# Fitting a minibinder to an exposed β-sheet

An exposed β-sheet poses two chemical problems: its face offers greasy side chains to cover, while its edge offers backbone groups that need hydrogen-bond partners. The site studied here, on an aminoglycoside phosphotransferase domain-containing protein from a Chloroflexota bacterium, had both features, with arginines bordering the nonpolar surface.

Target sequence: MSWAGTVWRLAVADRTVFVKRAADLAGERDRLAWLEGSWPVPEVIGFFHEADDDWLVTHAVLGVPMFHESVGWDPVQVANKLGQILRKLHATEATDCPFGVKKPGHVLIHGDYCLPNVLVHRGELSGLVDVGGAGLGNPEADLAAGVWTLQYNYGKGFGSAFLDAYGWPPMTEQALEKLRRKYAR

Starting binder, a 63-residue miniprotein: MRTIITVEISLNKSREEQREEMEKKLEEENLTEEEKRESLIVFLKGKDIFGDIDGILVFELIR

Backbone model:
């Protein structure tokens, strides 16, 4: 996981907003705005610069992280859904995407595709959050994060189900571990 | 570390009254002076965003 700033959650009645503070959030703001309409992401409702930091304000999206116990999925179900969602993300037509590096083999990636960042509501994808690294990039970046986050949360044994649901060729355990290590954490 | 504060937002209170109430609640928490100042900024910006709403604001600092 990359460096992260401070986050506040503010809720009144049925309205919830998040405020994120960090040195540079303009890139995340712009990615959220570009992704809206194609993918469920938090709506940007404010952005300001104060005290040498950026402050990003968003509406919350409905749902909880897909690994939350209230969802009621076992680890294999989580791994399969994580892979299915990522397959669709990487298949998105993104020739006009202004972020990342456009070159052969690059697809629209999340950039930090870990379980806390994928929200579900009533069994369906309801939100992608923490999209500050999203853009055209190597699909293996998201695959590495996905394998890493499953092992971190559930232990070994679920990366293969994730890759299979995504449509990636089978890997040996050694290759799977090498892929997982590409995730910076 | 998570700090949760509840505070009443009321159209019958001035902005300064609500600021002072939030300051008192922040002083009761184990927060640095910087965290208190940042949280007060966020609180006031949040009030601007929520607008003319009466209710209980649940304010959570996540670090």
């Amino acid at each position: 996981m990359s460096w992260a700033g401070t986050v506040w959650r503010l809720a009144v009645a049925d309205r919830t907003v998040f405020v994120k503070r960090a040195a540079d959030l303009a890139g995340e703001r712009d990615r959220l705005a570009w992704l809206e309409g194609s993918w469920p992401v938090p709506e940007v409702i404010g952005f300001f610069h104060e005290a040498d930091d950026d402050w990003l304000v968003t509406h919350a999206v409905l749902g909880v992280p897909m690994f939350h116990e209230s969802v009621g999925w076992d680890p294999v179900q989580v791994a399969n859904k994580l892979g299915q969602i990522l397959r669709k993300l990487h298949a998105t037509e993104a020739t006009d995407c202004p972020f990342g590096v456009k070159k052969p083999g690059h697809v629209l990636i999340h950039g930090d595709y870990c379980l806390p960042n994928v929200l579900v509501h009533r069994g369906e994808l309801s939100g992608l959050v923490d999209v500050g690294g999203a853009g055209l990039g190597n699909p293996e970046a998201d695959l590495a994060a996905g394998v890493w986050t499953l092992q971190y949360n559930y232990g070994k044994g679920f990366g293969s189900a994730f890759l299979d649901a995504y449509g990636w060729p089978p890997m040996t355990e050694q290759a799977l571990e090498k892929l997982r290590r590409k995730y910076a954490r | 570390m998570r700090t949760i504060i509840t505070v009443e937002i009321s159209l019958n209170k001035s902005r300064e009254e609500q600021r002072e109430e939030m300051e008192k609640k922040l002083e009761e928490e184990n927060l640095t002076e910087e965290e208190k100042r940042e949280s007060l900024i966020v609180f006031l910006k949040g009030k601007d965003i929520f607008g003319d709403i009466d209710g209980i604001l649940v304010f959570e600092l996540i670090r």

All structures and binding outcomes here were computed, and none was measured.

The binder's second helix lay across target W8, L10, V19 and W55, and its second strand paired with the edge running from target V7 to A11. Each variant was built from the current lead, initially this starting design, and compared with it. Residues are the binder's unless marked as the target's.

## 1. F50W/L57R/E60Y

F50 lay among target L10, V12, R15 and V17, L57 covered target L10 to V12, and E60 bound target R9 through backbone and charge. The variant scored far below the lead. W50 lost target R15, R57 made no lasting contact, and Y60 gave up both links to target R9. Weakened strand pairing probably contributed.

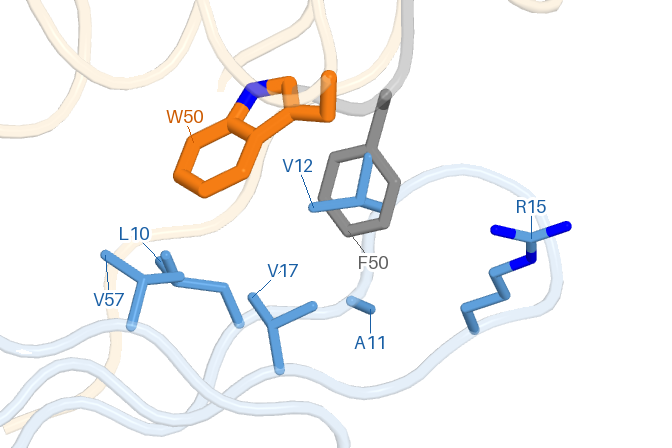
F50W beside target L10, V12, R15 and V17, with the old side chain gray, the new one orange and target residues blue. Here and below, any dashes link polar atoms that lie close in one sampled model; the discussion ignores those that don't recur across predictions.

## 2. V42F/I49T/L57E

V42 sat among target W8, L10, V19 and W55, I49 met target R15 and V57, and L57 covered the sheet's edge. Predicted affinity fell sharply. No reliable binding arrangement emerged, perhaps because F42 crowded the interface while the other edits removed nonpolar surface.

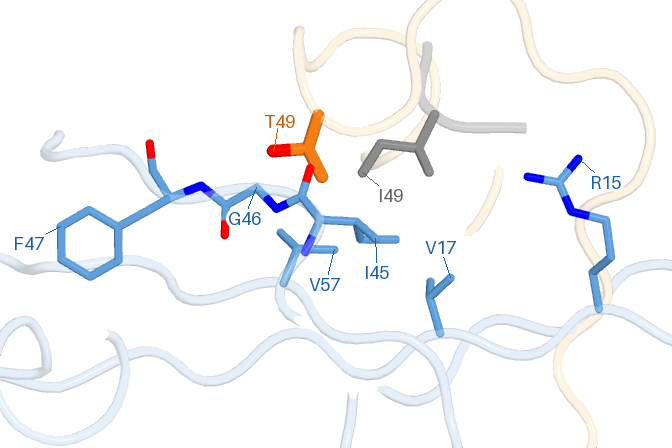
I49T overlaid on the lead's pose, near target R15, V17 and V57.

## 3. K45G/L57M/E60L

K45 rested against target F48, L57 against target L10 to V12, and E60 paired with target R9. This was a much poorer predicted binder. M57 retained most of leucine's contacts, but G45 lost its partner and L60 kept only the backbone bond. Glycine may also have loosened the helix.

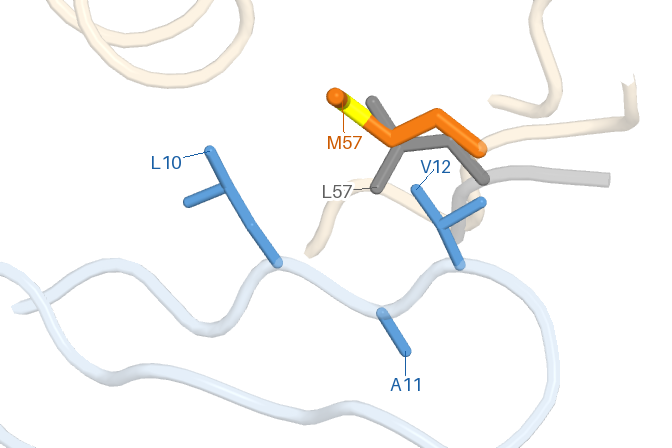
L57M beside target L10, A11 and V12.

## 4. E38R/V42T/R63P

E38 touched target W8 and W55 and formed a salt bridge with target R21. V42 occupied the sheet's face, and R63 grazed target T6. Predicted affinity rose, and the variant became the current lead.

R38 kept the same neighbors despite placing like charge near target R21, so that salt bridge was dispensable here. Arginine's flat cationic group can lie favorably against tryptophan, which may have compensated. T42 retained valine's branched shape and its contacts, except with target W55, while P63 brushed target W3. No single edit could be credited.

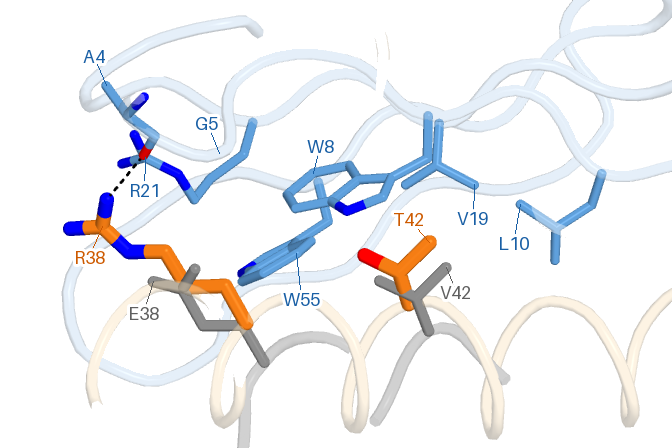
E38R and V42T near target W8, L10, V19, R21 and W55.

## 5. E35V/V58M/E60Y

E35 had no persistent partner, whereas V58 and E60 made backbone hydrogen bonds to target A11 and R9. The variant was inferior by the score. The binder shifted, bringing V35 and Y60 to target W3 and M58 to target W8. These contacts apparently did not repay the loss of both backbone bonds.

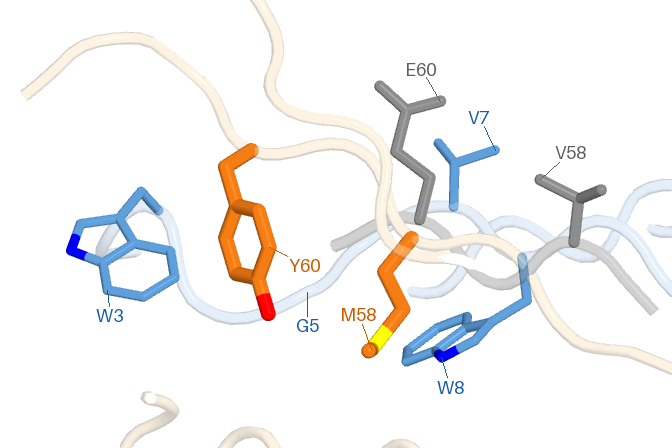
V58M and E60Y near target W3, V7 and W8, with the old binder overlaid on the new pose.

## 6. R15K/R38D/T42A

Binder R15, in the first helix, lay outside the interface, while R38 and T42 both touched target W8. The edits were predicted to impair binding severely. The binder found no dependable placement, possibly because the shorter residues at 38 and 42 left that tryptophan uncovered.

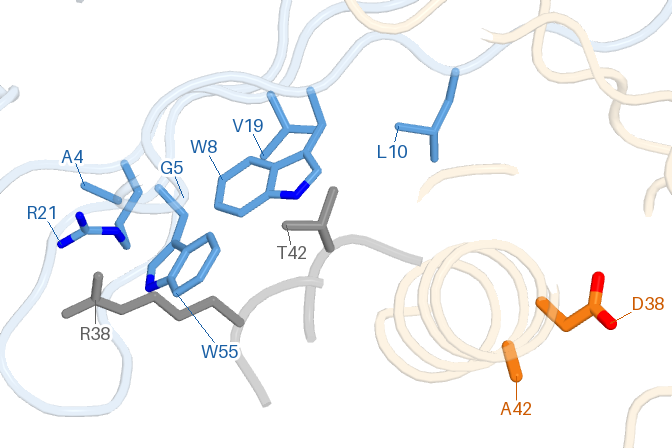
R38D and T42A overlaid on the lead's pose, near target W8, V19, R21 and W55.

## 7. E35D/T42G/L61E

E35 was unengaged, T42 touched target W8, L10 and V19, and L61 leaned on target W8. Predicted affinity dropped steeply. D35 and G42 had no steady partners, and R38 lost both target tryptophans. E61 still touched target W8 and hydrogen-bonded to the backbone of target G5, but this probably could not offset the lost helix contacts.

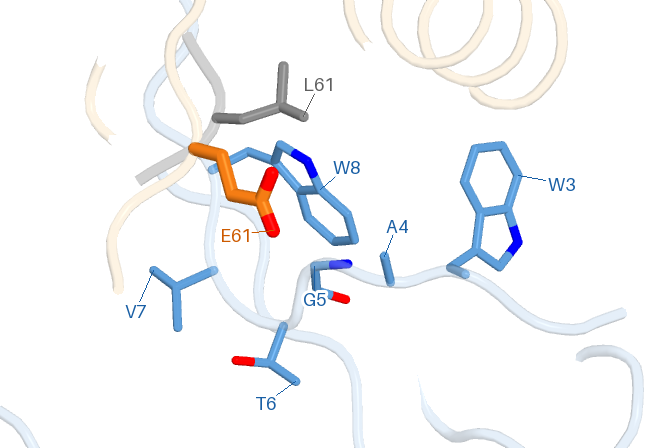
L61E beside target G5 and W8.

## 8. R38F/F50Y/I62G

R38 met both target tryptophans, F50 filled the patch around target V12, and I62 touched target V7 and F18. The variant scored well below the lead, by a large margin. Its placement was uncertain. A hydroxyl in a nonpolar patch and a more flexible tail were plausible costs.

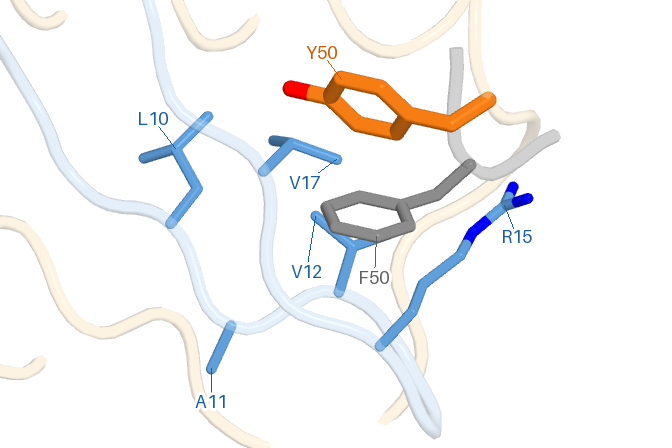
F50Y among target L10, V12, R15 and V17.

## 9. R38D/T42A/K45R

R38 and T42 covered target W8, and K45 lay against target F48. The result was far inferior by the score. As in variant 6, no trustworthy complex was obtained, casting suspicion on the shared R38D/T42A pair.

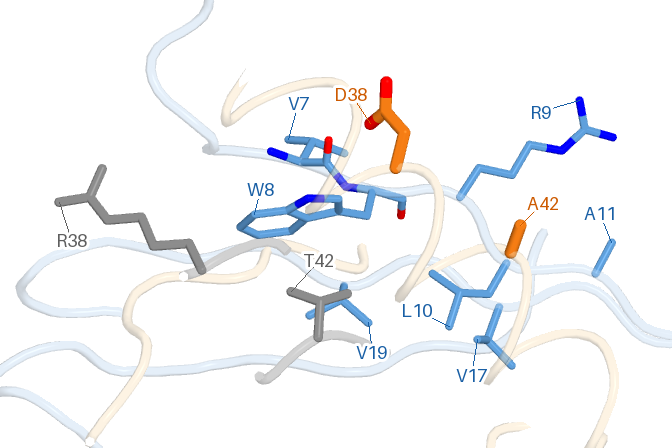
R38D and T42A overlaid on the lead's pose, with target W8, L10 and V19.

## 10. L31Q/R38A/I53L

L31 had no regular target contact, R38 spanned target W8, R21 and W55, and I53 touched target V12. Predicted binding weakened greatly. The binding mode was unresolved, although removing most of the side chain at 38 was a likely cost.

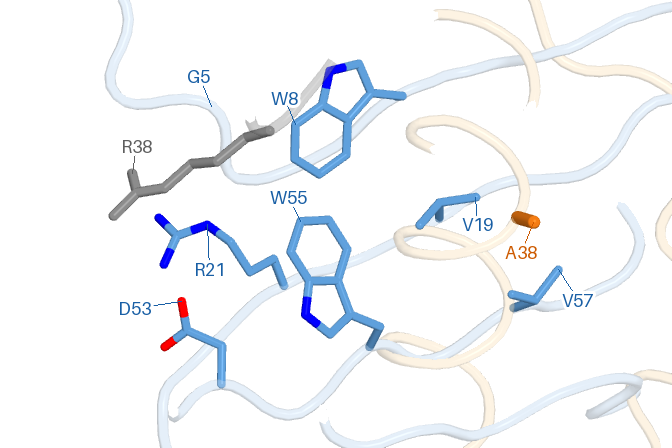
R38A overlaid on the lead's pose, near target W8, R21, D53 and W55.

## 11. E35M/F50V/V58F

E35 was free, F50 contacted target L10 to V12, R15 and V17, and V58 paired with target A11. The variant scored far lower than the lead. No convincing pose resulted; valine may have been too small to replace the ring at 50.

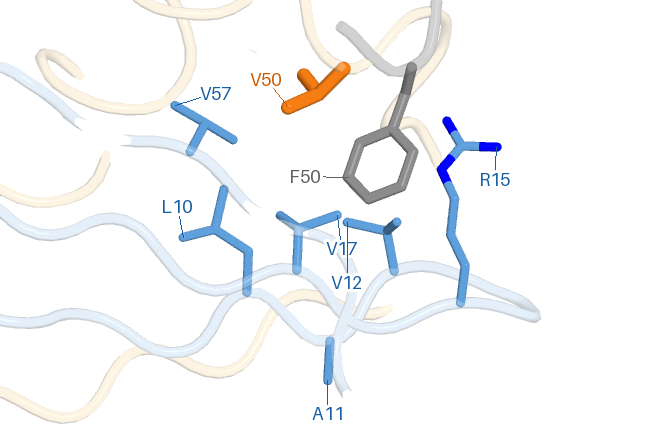
F50V amid target L10, V12, R15 and V17.

## 12. E35Q/T42I/I53Q

E35 lacked a partner, T42 met target W8, L10 and V19, and I53 met target V12. This was a poorer predicted binder. Q35 grazed target A4, I42 exchanged target L10 for F48, and Q53 added a hydrogen bond to target R15. These contacts did not explain the decline.

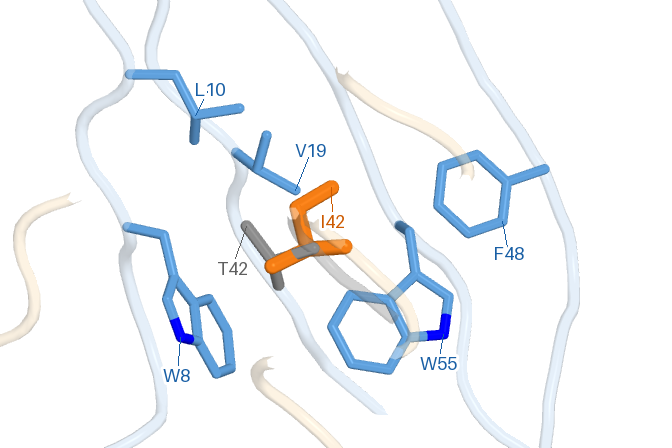
T42I near target W8, L10, V19 and F48.

## 13. K45V/I53M/D54E

K45 touched target F48, I53 touched target V12, and D54 had no consistent contact. The edits were predicted to improve binding, and all were carried forward. V45 kept target F48, M53 reached both target V12 and R15, and E54 brushed target V12, although F50 lost its backbone bond to target R15. An uncharged residue beside the target's phenylalanine and methionine's longer reach may both have helped.

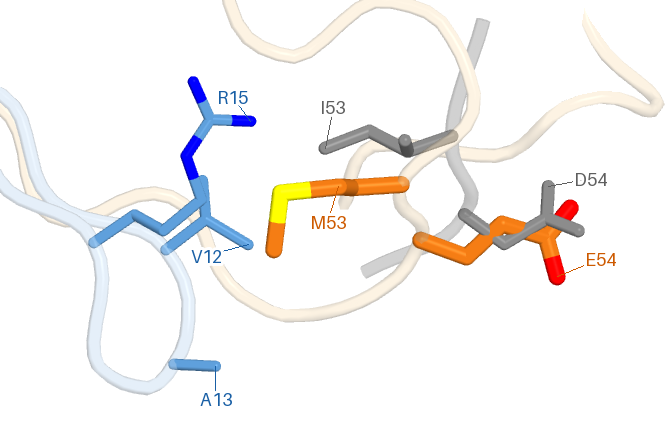
I53M and D54E beside target V12, A13 and R15.

## 14. L44Q/V58I/L61F

L44 did not engage the target, V58 bonded to the backbone of target A11, and L61 touched target W8. Predicted affinity fell a long way. With no credible complex to inspect, the cause was unclear, although a polar residue at 44 could have disturbed the binder's own fold.

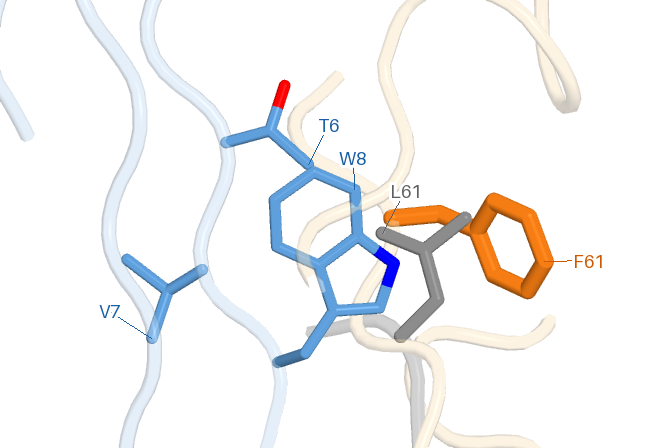
L61F overlaid on the lead's pose, beside target T6, V7 and W8.

## 15. F50I/I56F/E60W

F50 occupied its patch around target V12, I56 skimmed target A11 to A13, and E60 paired with target R9. The variant was a far poorer predicted binder. It could not be placed reliably; losing the ring at 50 and adding bulk along the strand were both possible causes.

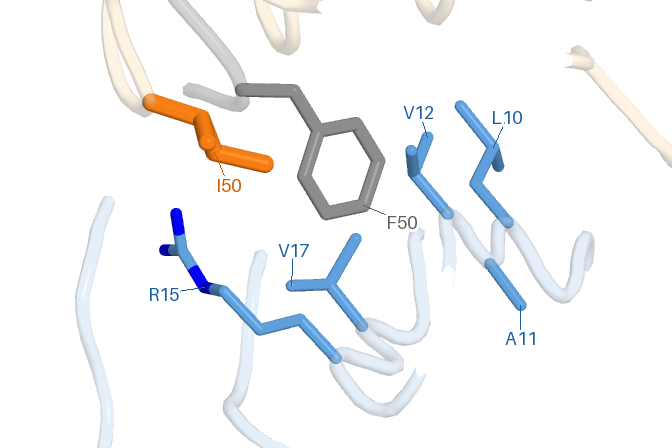
F50I overlaid on the lead's pose, among target L10, V12, R15 and V17.

## 16. R38I/M53F/F59L

R38 touched target W8, R21 and W55 and by now formed a salt bridge with target D53. M53 met target V12 and R15, and F59 met target W8 and L10. The variant scored below the lead. L59 kept its partners and F53 traded target R15 for A13. I38 reached target W3 but lost target W8, W55 and the salt bridge, suggesting that arginine's length and charge had been useful.

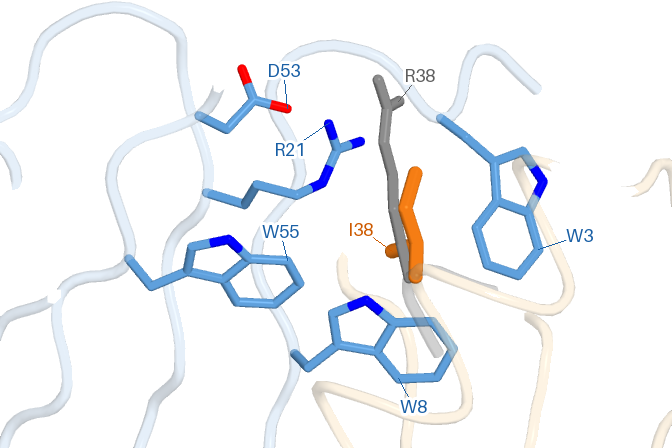
R38I near target W3, W8, R21, D53 and W55.

## 17. M22F/V58I/L61F

M22 lay away from the target, V58 paired with target A11, and L61 touched target W8. The variant was superior by the score and became the lead. I58 and F61 preserved those contacts, F22 made none, and V45 gained target V57, while R38 lost its salt bridge.

Variant 14 had made the same strand edits on the same lead, so the difference lay in L44Q, M22F or both. Neither position contacted the target, which suggested an effect through the binder's own packing.

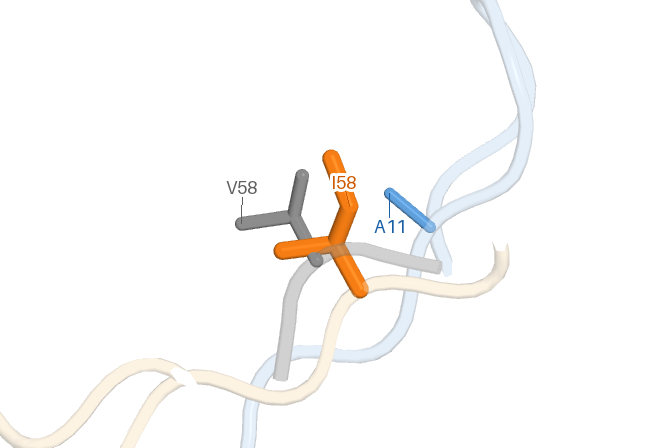
V58I beside target A11.

## What the target wants from a binder

Variant 17 was the best overall and scored far above the start, with a confidently predicted interface. It carried M22F/E38R/V42T/K45V/I53M/D54E/V58I/L61F/R63P.

Final sequence: MRTIITVEISLNKSREEQREEFEKKLEEENLTEEEKRRSLITFLVGKDIFGDMEGILIFEFIP

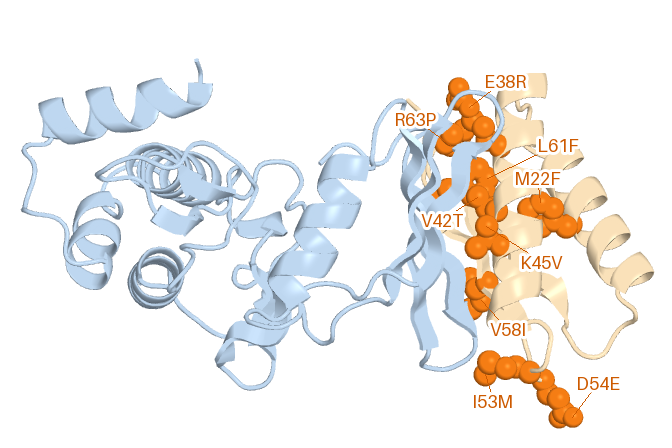
The final complex, with the target pale blue, the binder pale orange and side chains changed from the start as orange spheres.

Because edits came in groups, the preferences at individual positions remain inferences. Along the helix, the predictions favor arginine at 38 against target W8 and W55, a small branched residue at 42, and nonpolar residues at 41, 45 and 49. They favor phenylalanine at 50, where every replacement belonged to a much poorer predicted binder, and methionine at 53 beside target V12 and R15.

Along the strand, they favor backbone pairing from 58 and 60 to target A11 and R9, with glutamate at 60 adding a salt bridge. Leucine at 57 and aromatic rings at 59 and 61 cover target V12, L10 and W8, respectively.

The predictions disfavor short side chains at 38, glycine or alanine at 42, charge at 57 and bulky aromatics at 60. Positions outside the interface, such as 22 and 44, also appear to deserve care.